Mutations in an antibody Fv designed against PurS

The target was PurS, a subunit of the purine biosynthesis enzyme phosphoribosylformylglycinamidine synthase. The modelled site covered a set of strands and a neighbouring helix, mixing nonpolar side chains with several glutamates. All structures and binding outcomes described here came from computation, not from experimental measurement.

Target sequence: MGRGTVCVYLKEGMHDPEGEKIKEALCLLGFNNITKVRVGKLYQIELEEATSNAITAACEALLVNPVIERYEILEIEE

Starting design: VH: EVKLHQSGAELVNPGASVKISCKAPGYFFIYYTIEWVKQRPGHGLEWIGEIKIKKGKTNYNEKFKDKATFTADTSSNTAYMQLSSLTSDDSAVYYCAKSYQYYWGQGTTVTVSS VL: DIELTQSPSSMYASLGERVTITCKASQDIDGDLNWFQQKPGKSPKTLIYHADILEDGVPSRFSGSGSGQDYSLIISSLEFEDMGIYYCLQDYSIPFTFGGGTKLELK

Here is the predicted structure of the unmutated complex.
Amino acid sequence: MGRGTVCVYLKEGMHDPEGEKIKEALCLLGFNNITKVRVGKLYQIELEEATSNAITAACEALLVNPVIERYEILEIEE
Amino acid sequence: EVKLHQSGAELVNPGASVKISCKAPGYFFIYYTIEWVKQRPGHGLEWIGEIKIKKGKTNYNEKFKDKATFTADTSSNTAYMQLSSLTSDDSAVYYCAKSYQYYWGQGTTVTVSS
Amino acid sequence: DIELTQSPSSMYASLGERVTITCKASQDIDGDLNWFQQKPGKSPKTLIYHADILEDGVPSRFSGSGSGQDYSLIISSLEFEDMGIYYCLQDYSIPFTFGGGTKLELK
């Protein structure tokens, strides 16, 4: 059994509504020096054979919207 | 974009050692695999080996196993390659790169004086 | 060790021309092939990873194809800034190995 670890980010300059709402909420809680929050996802995918091929295929098929996001494969453990 | 920053050019004597640094962005450094590559005119690009930062596991190209040693310092987000017993054949540009999608450092020129 | 045979070793091409560079592996590498561009005095720049996936920020005139042992880099319409040396790399098994390079020059 293997594992792939992938980070998915918004591309630079893309609007981040979730990050903006989190920033607003933190400011209401008293964190007034926060100027920006950006949100991403980290996927840990367990599969019978963890290959670069399998992890890349999952990213391209579903996990990453190529219009607004980029991804970084961090680790593949076979 | 992942940017890797390498240490500056080195002019060294035969028989000496040199240590090249490769500084990475820190947040995911522990997950990275850093590849080391040699480039000489007439020899193209040669893979020296890699270090998997999390566990410190190294894989060396057999051709370089007695030449290169990889280490890393997670507190400074820096990978290192030490080249030992330098000869003129070691004069080259050396690159580090982050594995899988290959983000390259700017290169480090090592010149072994005659 | 897996040998990568790049063809041609050098070529001349005209602006707007379709350019194809090939990389043949000595065994099946299951799509674990990457393409880089290197300009004089610069580090390599990733164009294509995993045989056919375009790196973010690379112009869409670049594409990759292939499977098994046979892979290609295609420039659909050559531009002036595309001059340089192109390399393939297999990362299927250690030791990782590079093709010998293809120097692309303006005709």

Binder residues are marked VH or VL, and numbering runs sequentially along each chain rather than by an antibody scheme. Initially, VH Phe28, Tyr31 and Tyr100 gathered around target Leu74, while VH Lys54 and Lys98 paired with target glutamates. VL met the target helix at Asn53, Thr56 and Glu60. Each variant was made from, and compared with, the best design so far, called the working design.

1. Applied to the starting binder, VH p.Tyr100Arg in CDR-H3 was predicted to be detrimental to binding. The tyrosine had lain along target Ile73, Leu74, Glu75 and Ile76, whereas the variant could not be placed reliably. A flexible, charged side chain may have been a poor substitute for a ring on this largely nonpolar stretch.

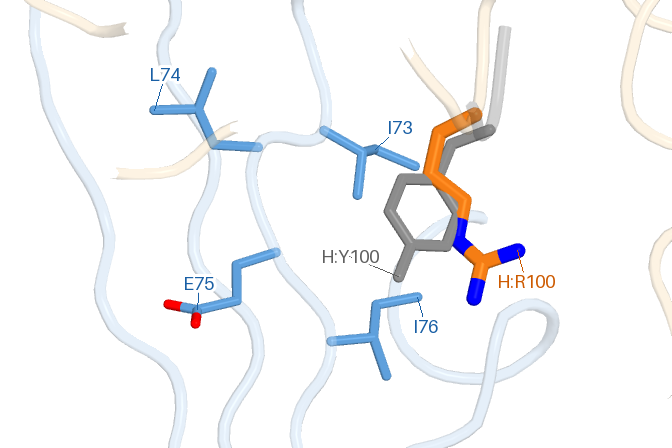
VH p.Tyr100Arg, with the old side chain in gray, the new one in orange and target Ile73, Leu74, Glu75 and Ile76 in blue. The close-ups each come from a single predicted structure, whose polar contacts are dashed; some don't hold up in repeat predictions, and the text doesn't count them.

2. Following VH p.Tyr31Leu, p.Tyr32Trp and p.Tyr100Arg with VL p.Gly31Tyr, the target was predicted to be bound better, and this variant became the working design. The binder shifted on the target. In CDR-H1, VH Leu31 packed against target Cys7, Tyr9, Glu72 and Leu74, where tyrosine had met Leu74 and Glu75, and the hydrogen bond from VH position 32 moved from target Glu72 to Tyr9. VH Arg100 replaced the former strand packing with hydrogen bonds to target Thr56 and Tyr71. In CDR-L1, VL Tyr31 reached target Asn53, where glycine had made no lasting contact.

Elsewhere, VH Tyr27 gained target Lys36 and Arg38, VH Phe28 left target Cys7 and Leu74, and VH Lys54 lost its salt bridge to target Glu75. No single mutation could be credited, but the arginine, unfavorable alone, was evidently accommodated in this combination.

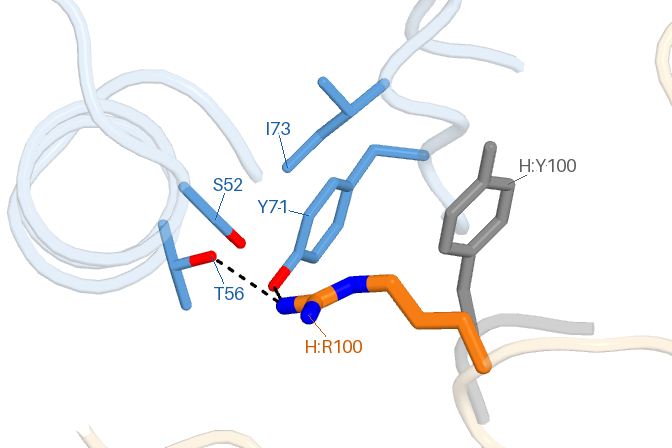
VH p.Tyr100Arg near target Ser52, Thr56, Tyr71 and Ile73, with the old binder overlaid on the new pose.

3. With VH p.Gly26Arg in CDR-H1, predicted binding went down sharply. Glycine had only grazed target Glu12, and no dependable pose emerged with arginine despite that nearby negative charge. The loop may have needed glycine's small size or backbone freedom.

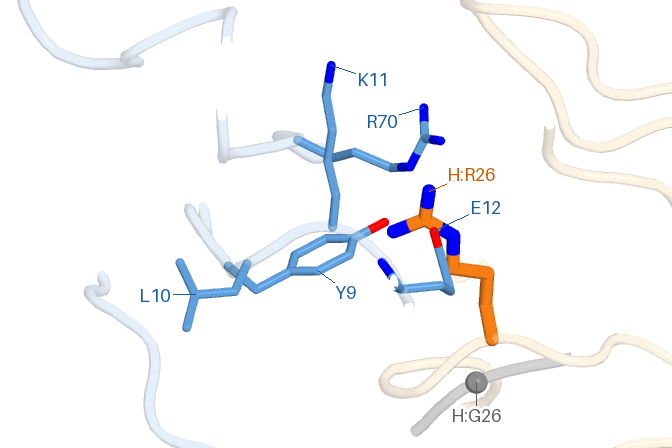
VH p.Gly26Arg, overlaid on the earlier pose, near target Lys11, Glu12 and Arg70.

4. In the variant combining VH p.Tyr27Gln and p.Leu31Glu with VL p.Tyr49Trp and p.Asp56His, the binder's modelled hold was far weaker. Its placement was uncertain. Previously, VH Tyr27 had engaged target Lys36 and Arg38, VL Tyr49 had hydrogen-bonded to target Glu60, and VL Asp56 had paired with target Lys11. Putting a carboxylate in place of the well-packed VH Leu31, beside target Glu72, was one plausible cost among several.

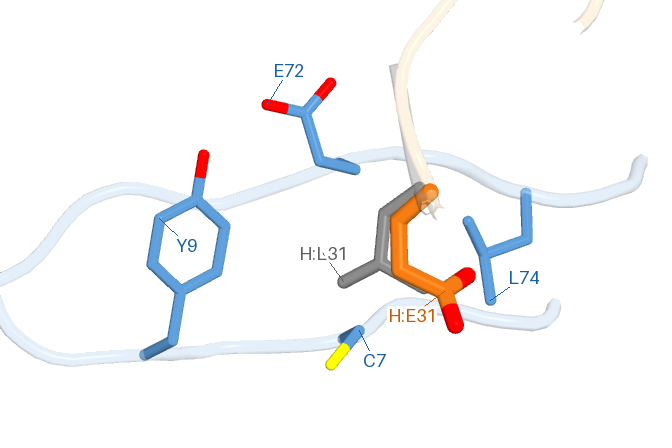
VH p.Leu31Glu, overlaid on the earlier pose, with target Cys7, Tyr9, Glu72 and Leu74.

5. Applied to the working design, VH p.Trp32Ile was predicted to be detrimental to binding. Tryptophan had hydrogen-bonded to target Tyr9, which an isoleucine side chain cannot do. That loss may have contributed, although the variant gave no trustworthy pose to examine.

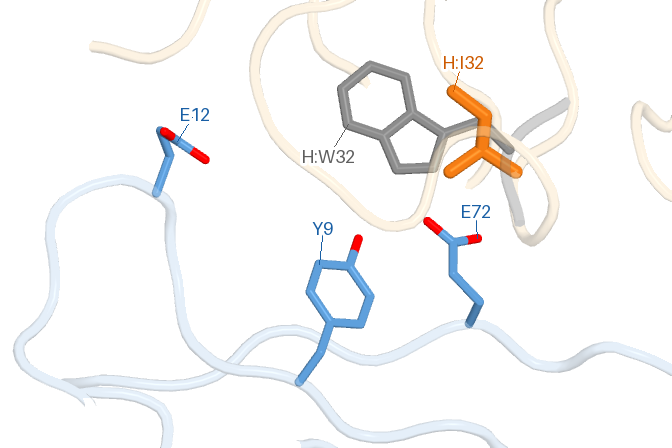
VH p.Trp32Ile with target Tyr9, Glu12 and Glu72.

6. Following VH p.Lys98Tyr in CDR-H3, the target was expected to be bound far worse than by the working design. Lysine had formed a salt bridge with target Glu72, and the variant lacked a convincing pose. Since tyrosine is uncharged and bulkier, both the lost charge pairing and crowding were possible causes.

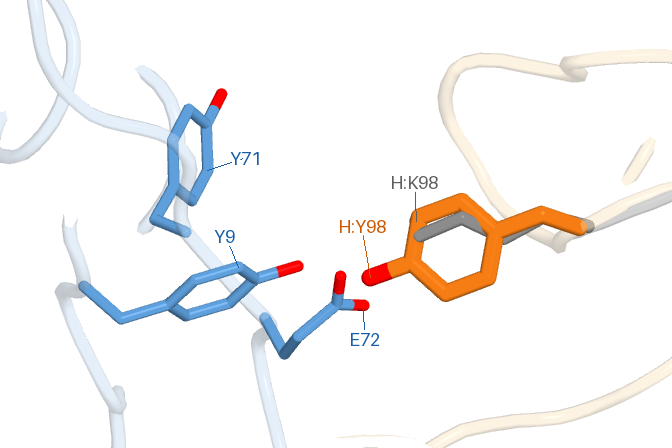
VH p.Lys98Tyr, overlaid on the earlier pose, with target Tyr9, Tyr71 and Glu72.

7. With VH p.Phe28Tyr and p.Tyr103Ser plus VL p.Asp32Ser and p.Ile53Val, computed binding fell steeply. VH Phe28 had rested on target Tyr9 and Arg38, and VH Tyr103 had packed against and hydrogen-bonded to target Arg70. VL Ile53 had leaned on target Glu60, while VL Asp32 had just brushed target Ser52. The new contacts were unresolved; the smaller side chains may have sacrificed packing, but their effects were inseparable.

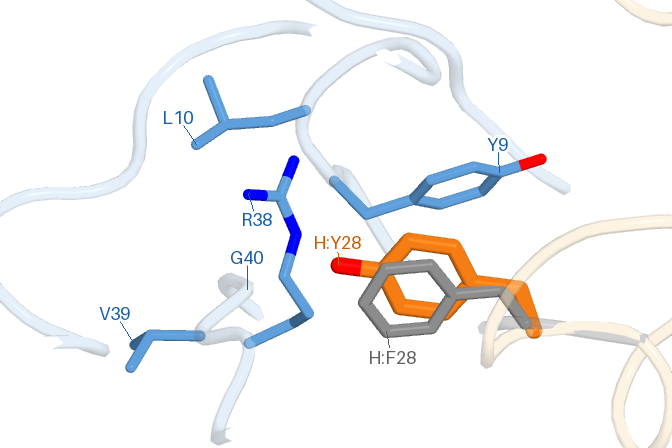
VH p.Phe28Tyr, overlaid on the earlier pose, with target Tyr9, Arg38 and Val39.

8. In the variant carrying VH p.Phe28Thr, p.Arg100Asn and p.Tyr103Leu with VL p.Asp56Glu, the predicted hold was much weaker. No reliable arrangement was found. The VH mutations removed the rings lying on target Tyr9, Arg38 and Arg70 and shortened the side chain that had reached target Thr56 and Tyr71. The VL mutation kept the charge facing target Lys11 but lengthened its reach. Any of these could have contributed.

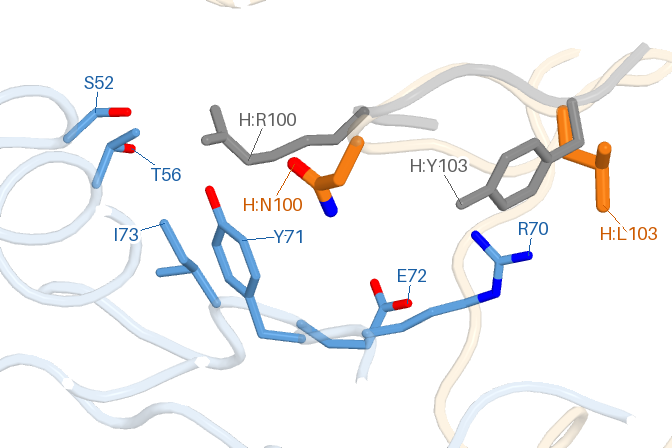
VH p.Arg100Asn and p.Tyr103Leu, overlaid on the earlier pose, with target Thr56, Arg70 and Tyr71.

9. Applied alone, the framework mutation VL p.Tyr49Trp was predicted to be roughly neutral for binding, and it was not retained. A hydrogen bond to target Glu60 gave way to packing against target Tyr71. This tolerance suggested that the mutation had not by itself caused the decline in variant 4.

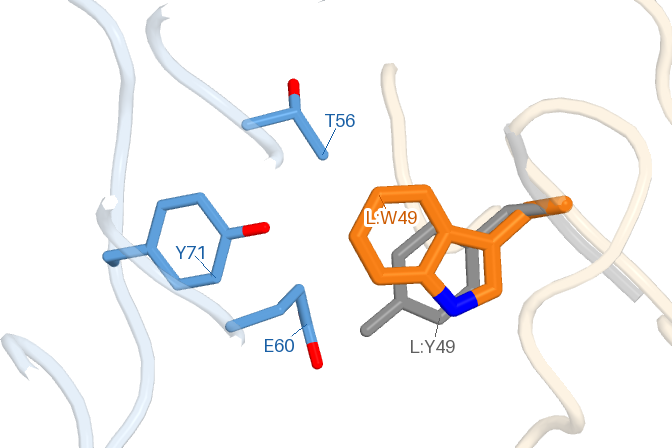
VL p.Tyr49Trp with target Thr56, Glu60 and Tyr71.

10. Following VH p.Leu31Tyr and p.Arg100Pro with VL p.Asp30Gly and p.Ile53Leu, the target was predicted to be bound far less well. The variant could not be positioned with confidence. Tyrosine may have crowded the patch that VH Leu31 occupied, and proline could not supply VH Arg100's hydrogen bonds to target Thr56 and Tyr71. Effects from replacing VL Asp30, at the fringe of target Thr51 and Asn53, or VL Ile53, against target Glu60, were not excluded.

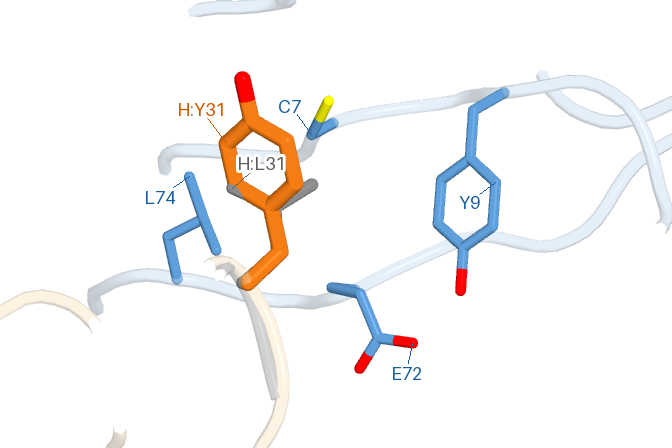
VH p.Leu31Tyr, overlaid on the earlier pose, with target Cys7, Tyr9, Glu72 and Leu74.

11. With VH p.Trp32Tyr, predicted binding dropped greatly. The pose became uncertain, so nothing could be said to replace the hydrogen bond to target Tyr9. Because tyrosine is also an aromatic hydrogen-bond donor, this result and variant 5 suggested a need for the particular size and geometry of the indole ring.

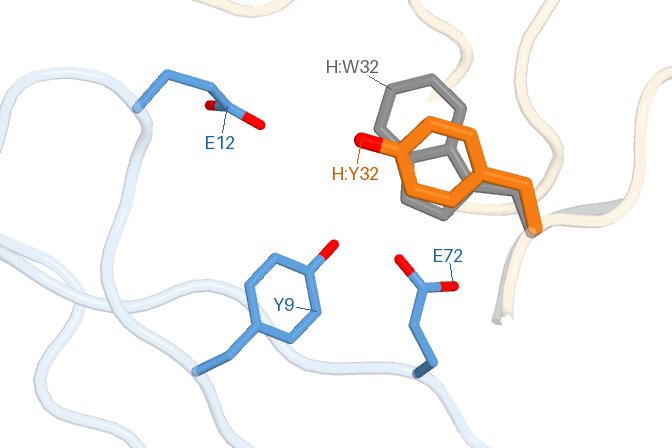
VH p.Trp32Tyr, overlaid on the earlier pose, with target Tyr9, Glu12 and Glu72.

12. In the variant joining VH p.Tyr27Trp, p.Leu31Gln and p.Tyr103Trp with VL p.Asp30Phe, the computed hold was far weaker. No credible pose resulted. Larger rings replaced the tyrosines at target Lys36, Arg38 and Arg70, and another replaced an aspartate skimming target Thr51 and Asn53. Added bulk may have been costly, as may polar glutamine between target Cys7 and Leu74, but neither was tested alone.

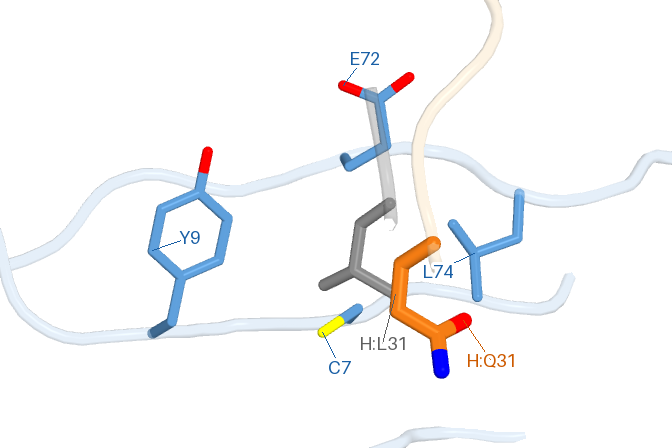
VH p.Leu31Gln with target Cys7, Tyr9, Glu72 and Leu74.

13. Applied to the working design, VL p.Tyr49Asn was predicted to be about neutral, and it was not carried forward. Asparagine lost the hydrogen bond to target Glu60 and made no persistent contact in its place. Together with variant 9, this implied that the bond contributed little.

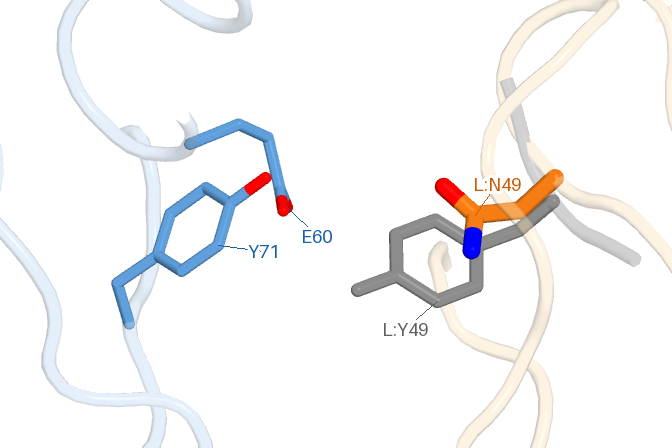
VL p.Tyr49Asn with target Glu60 and Tyr71.

14. Following VH p.Lys54Tyr in CDR-H2, the target was expected to be bound better, and the mutation entered the working design. The lysine had no regular partner, whereas tyrosine hydrogen-bonded to target Glu75. Neighbouring VH Lys55 gained a salt bridge to that same glutamate, VH Arg100 added packing against target Tyr71, and VL Tyr49 lost its bond to target Glu60. Engaging the glutamate from two adjacent positions plausibly explained the gain.

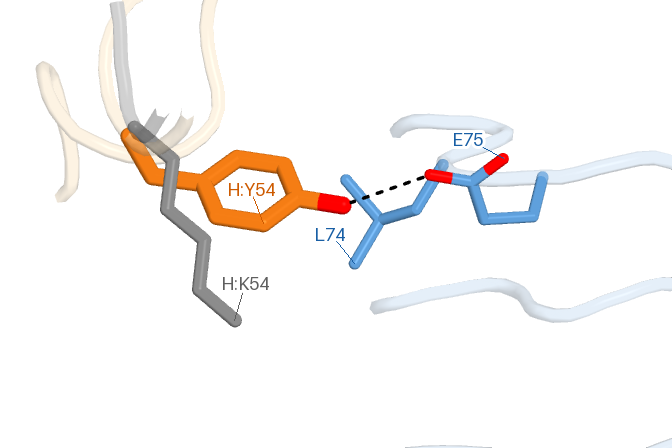
VH p.Lys54Tyr with target Leu74 and Glu75.

15. With VH p.Phe28Ile, p.Lys98Pro and p.Tyr103Phe plus VL p.Ile53Leu, modelled binding went down by a wide margin. The new interface could not be defined. Proline removed the charge paired with target Glu72 and may have distorted CDR-H3, making it a likely contributor in view of variant 6. The other mutations, however, simultaneously altered side chains resting on target Tyr9, Arg38, Arg70 and Glu60.

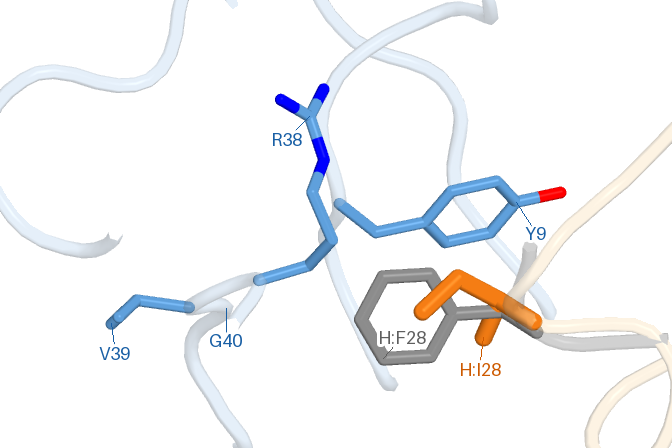
VH p.Phe28Ile with target Tyr9, Arg38, Val39 and Gly40.

16. In the VH p.Tyr54Asp variant, the predicted hold on the target was weaker. Aspartate made no sustained contact, and target Glu75 lost both its hydrogen bond to this position and its salt bridge with VH Lys55. A short, acidic side chain probably lacked the reach of tyrosine and repelled the glutamate.

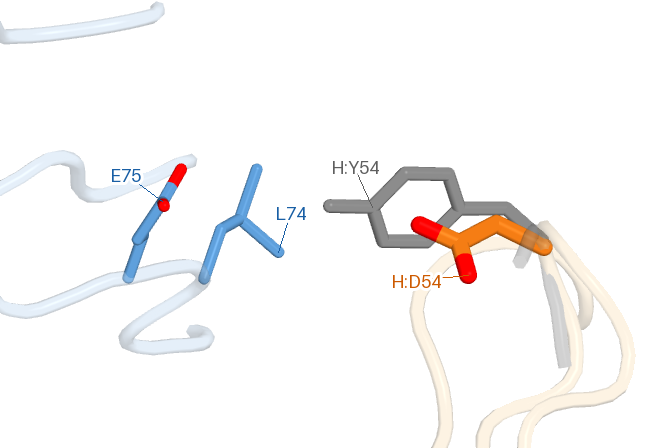
VH p.Tyr54Asp with target Leu74 and Glu75.

17. Applied to the working design, VH p.Phe28Trp in CDR-H1 was predicted to be beneficial for binding, and it was kept. Tryptophan preserved the packing against target Tyr9 and Arg38 and extended it to Val39, while VL Asp32 gained a hydrogen bond to target Ser52. The larger ring presumably covered this junction of strand and loop more fully.

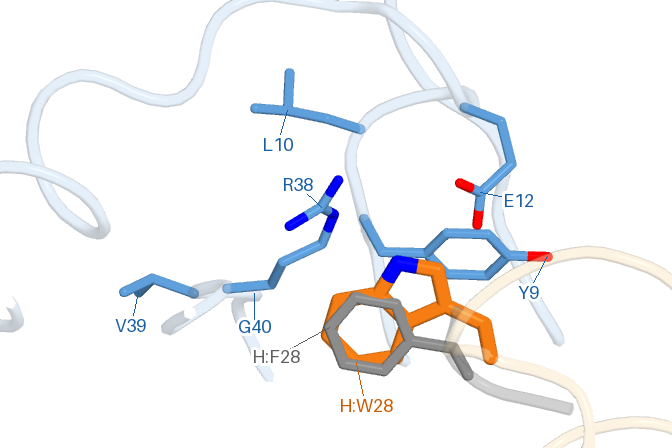
VH p.Phe28Trp with target Tyr9, Arg38, Val39 and Gly40.

18. Following VH p.Tyr103Phe in CDR-H3, the target was predicted to be bound better than by the working design, and the mutation was adopted. Phenylalanine still lay against target Arg70 but no longer hydrogen-bonded to it. The ring therefore appeared sufficient, although the contacts did not explain why removing the hydroxyl helped.

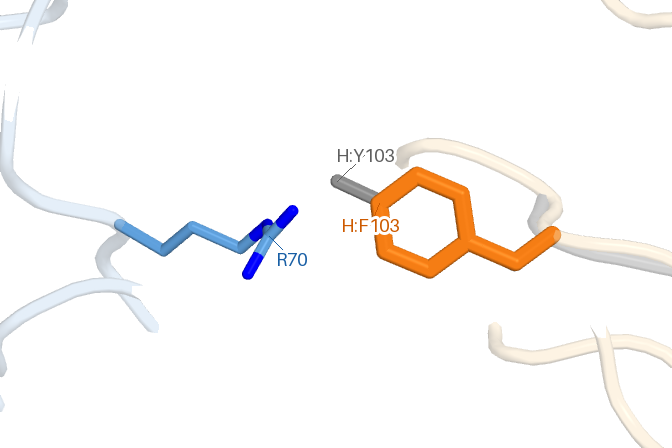
VH p.Tyr103Phe with target Arg70.

Variant 18 was the best design overall, with far better predicted binding than the start and an interface modelled with moderate confidence. It carried VH p.Phe28Trp, p.Tyr31Leu, p.Tyr32Trp, p.Lys54Tyr, p.Tyr100Arg and p.Tyr103Phe, together with VL p.Gly31Tyr.

Final design: VH: EVKLHQSGAELVNPGASVKISCKAPGYWFILWTIEWVKQRPGHGLEWIGEIKIYKGKTNYNEKFKDKATFTADTSSNTAYMQLSSLTSDDSAVYYCAKSRQYFWGQGTTVTVSS VL: DIELTQSPSSMYASLGERVTITCKASQDIDYDLNWFQQKPGKSPKTLIYHADILEDGVPSRFSGSGSGQDYSLIISSLEFEDMGIYYCLQDYSIPFTFGGGTKLELK

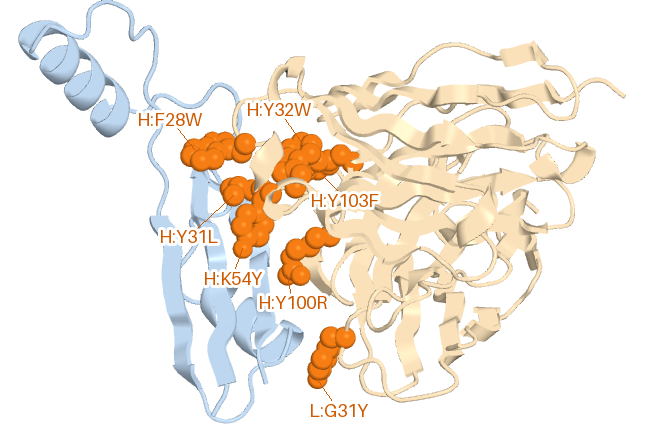
The whole final complex, with the target in pale blue, the binder in pale orange and side chains that differ from the start as orange spheres.

The predictions favored a binder that covered the target's strands with aromatic and nonpolar side chains. VH Trp28 lay over target Tyr9, Arg38 and Val39, VH Trp32 hydrogen-bonded to target Tyr9, and VH Phe103 rested on target Arg70. VH Leu31 occupied the patch around target Cys7 and Leu74, although it was never mutated alone. Tyrosine was preferred at VH position 54, where it packed against target Leu74 in the final model rather than bonding to Glu75.

The favored design also supplied complementary charges and polar groups. VH Lys98 and Lys55 paired with target Glu72 and Glu75 respectively, and VL Asp56 with target Lys11. VH Arg100 bonded to target Thr56 and Tyr71, but was accepted only alongside other mutations. VL Tyr31, Asp32, His50 and Ile53 lined the target helix, while VL position 49 tolerated both larger and smaller residues. In VH, the predictions argued against arginine in place of Gly26, isoleucine or tyrosine in place of Trp32, aspartate at position 54, and giving up the lysine at position 98.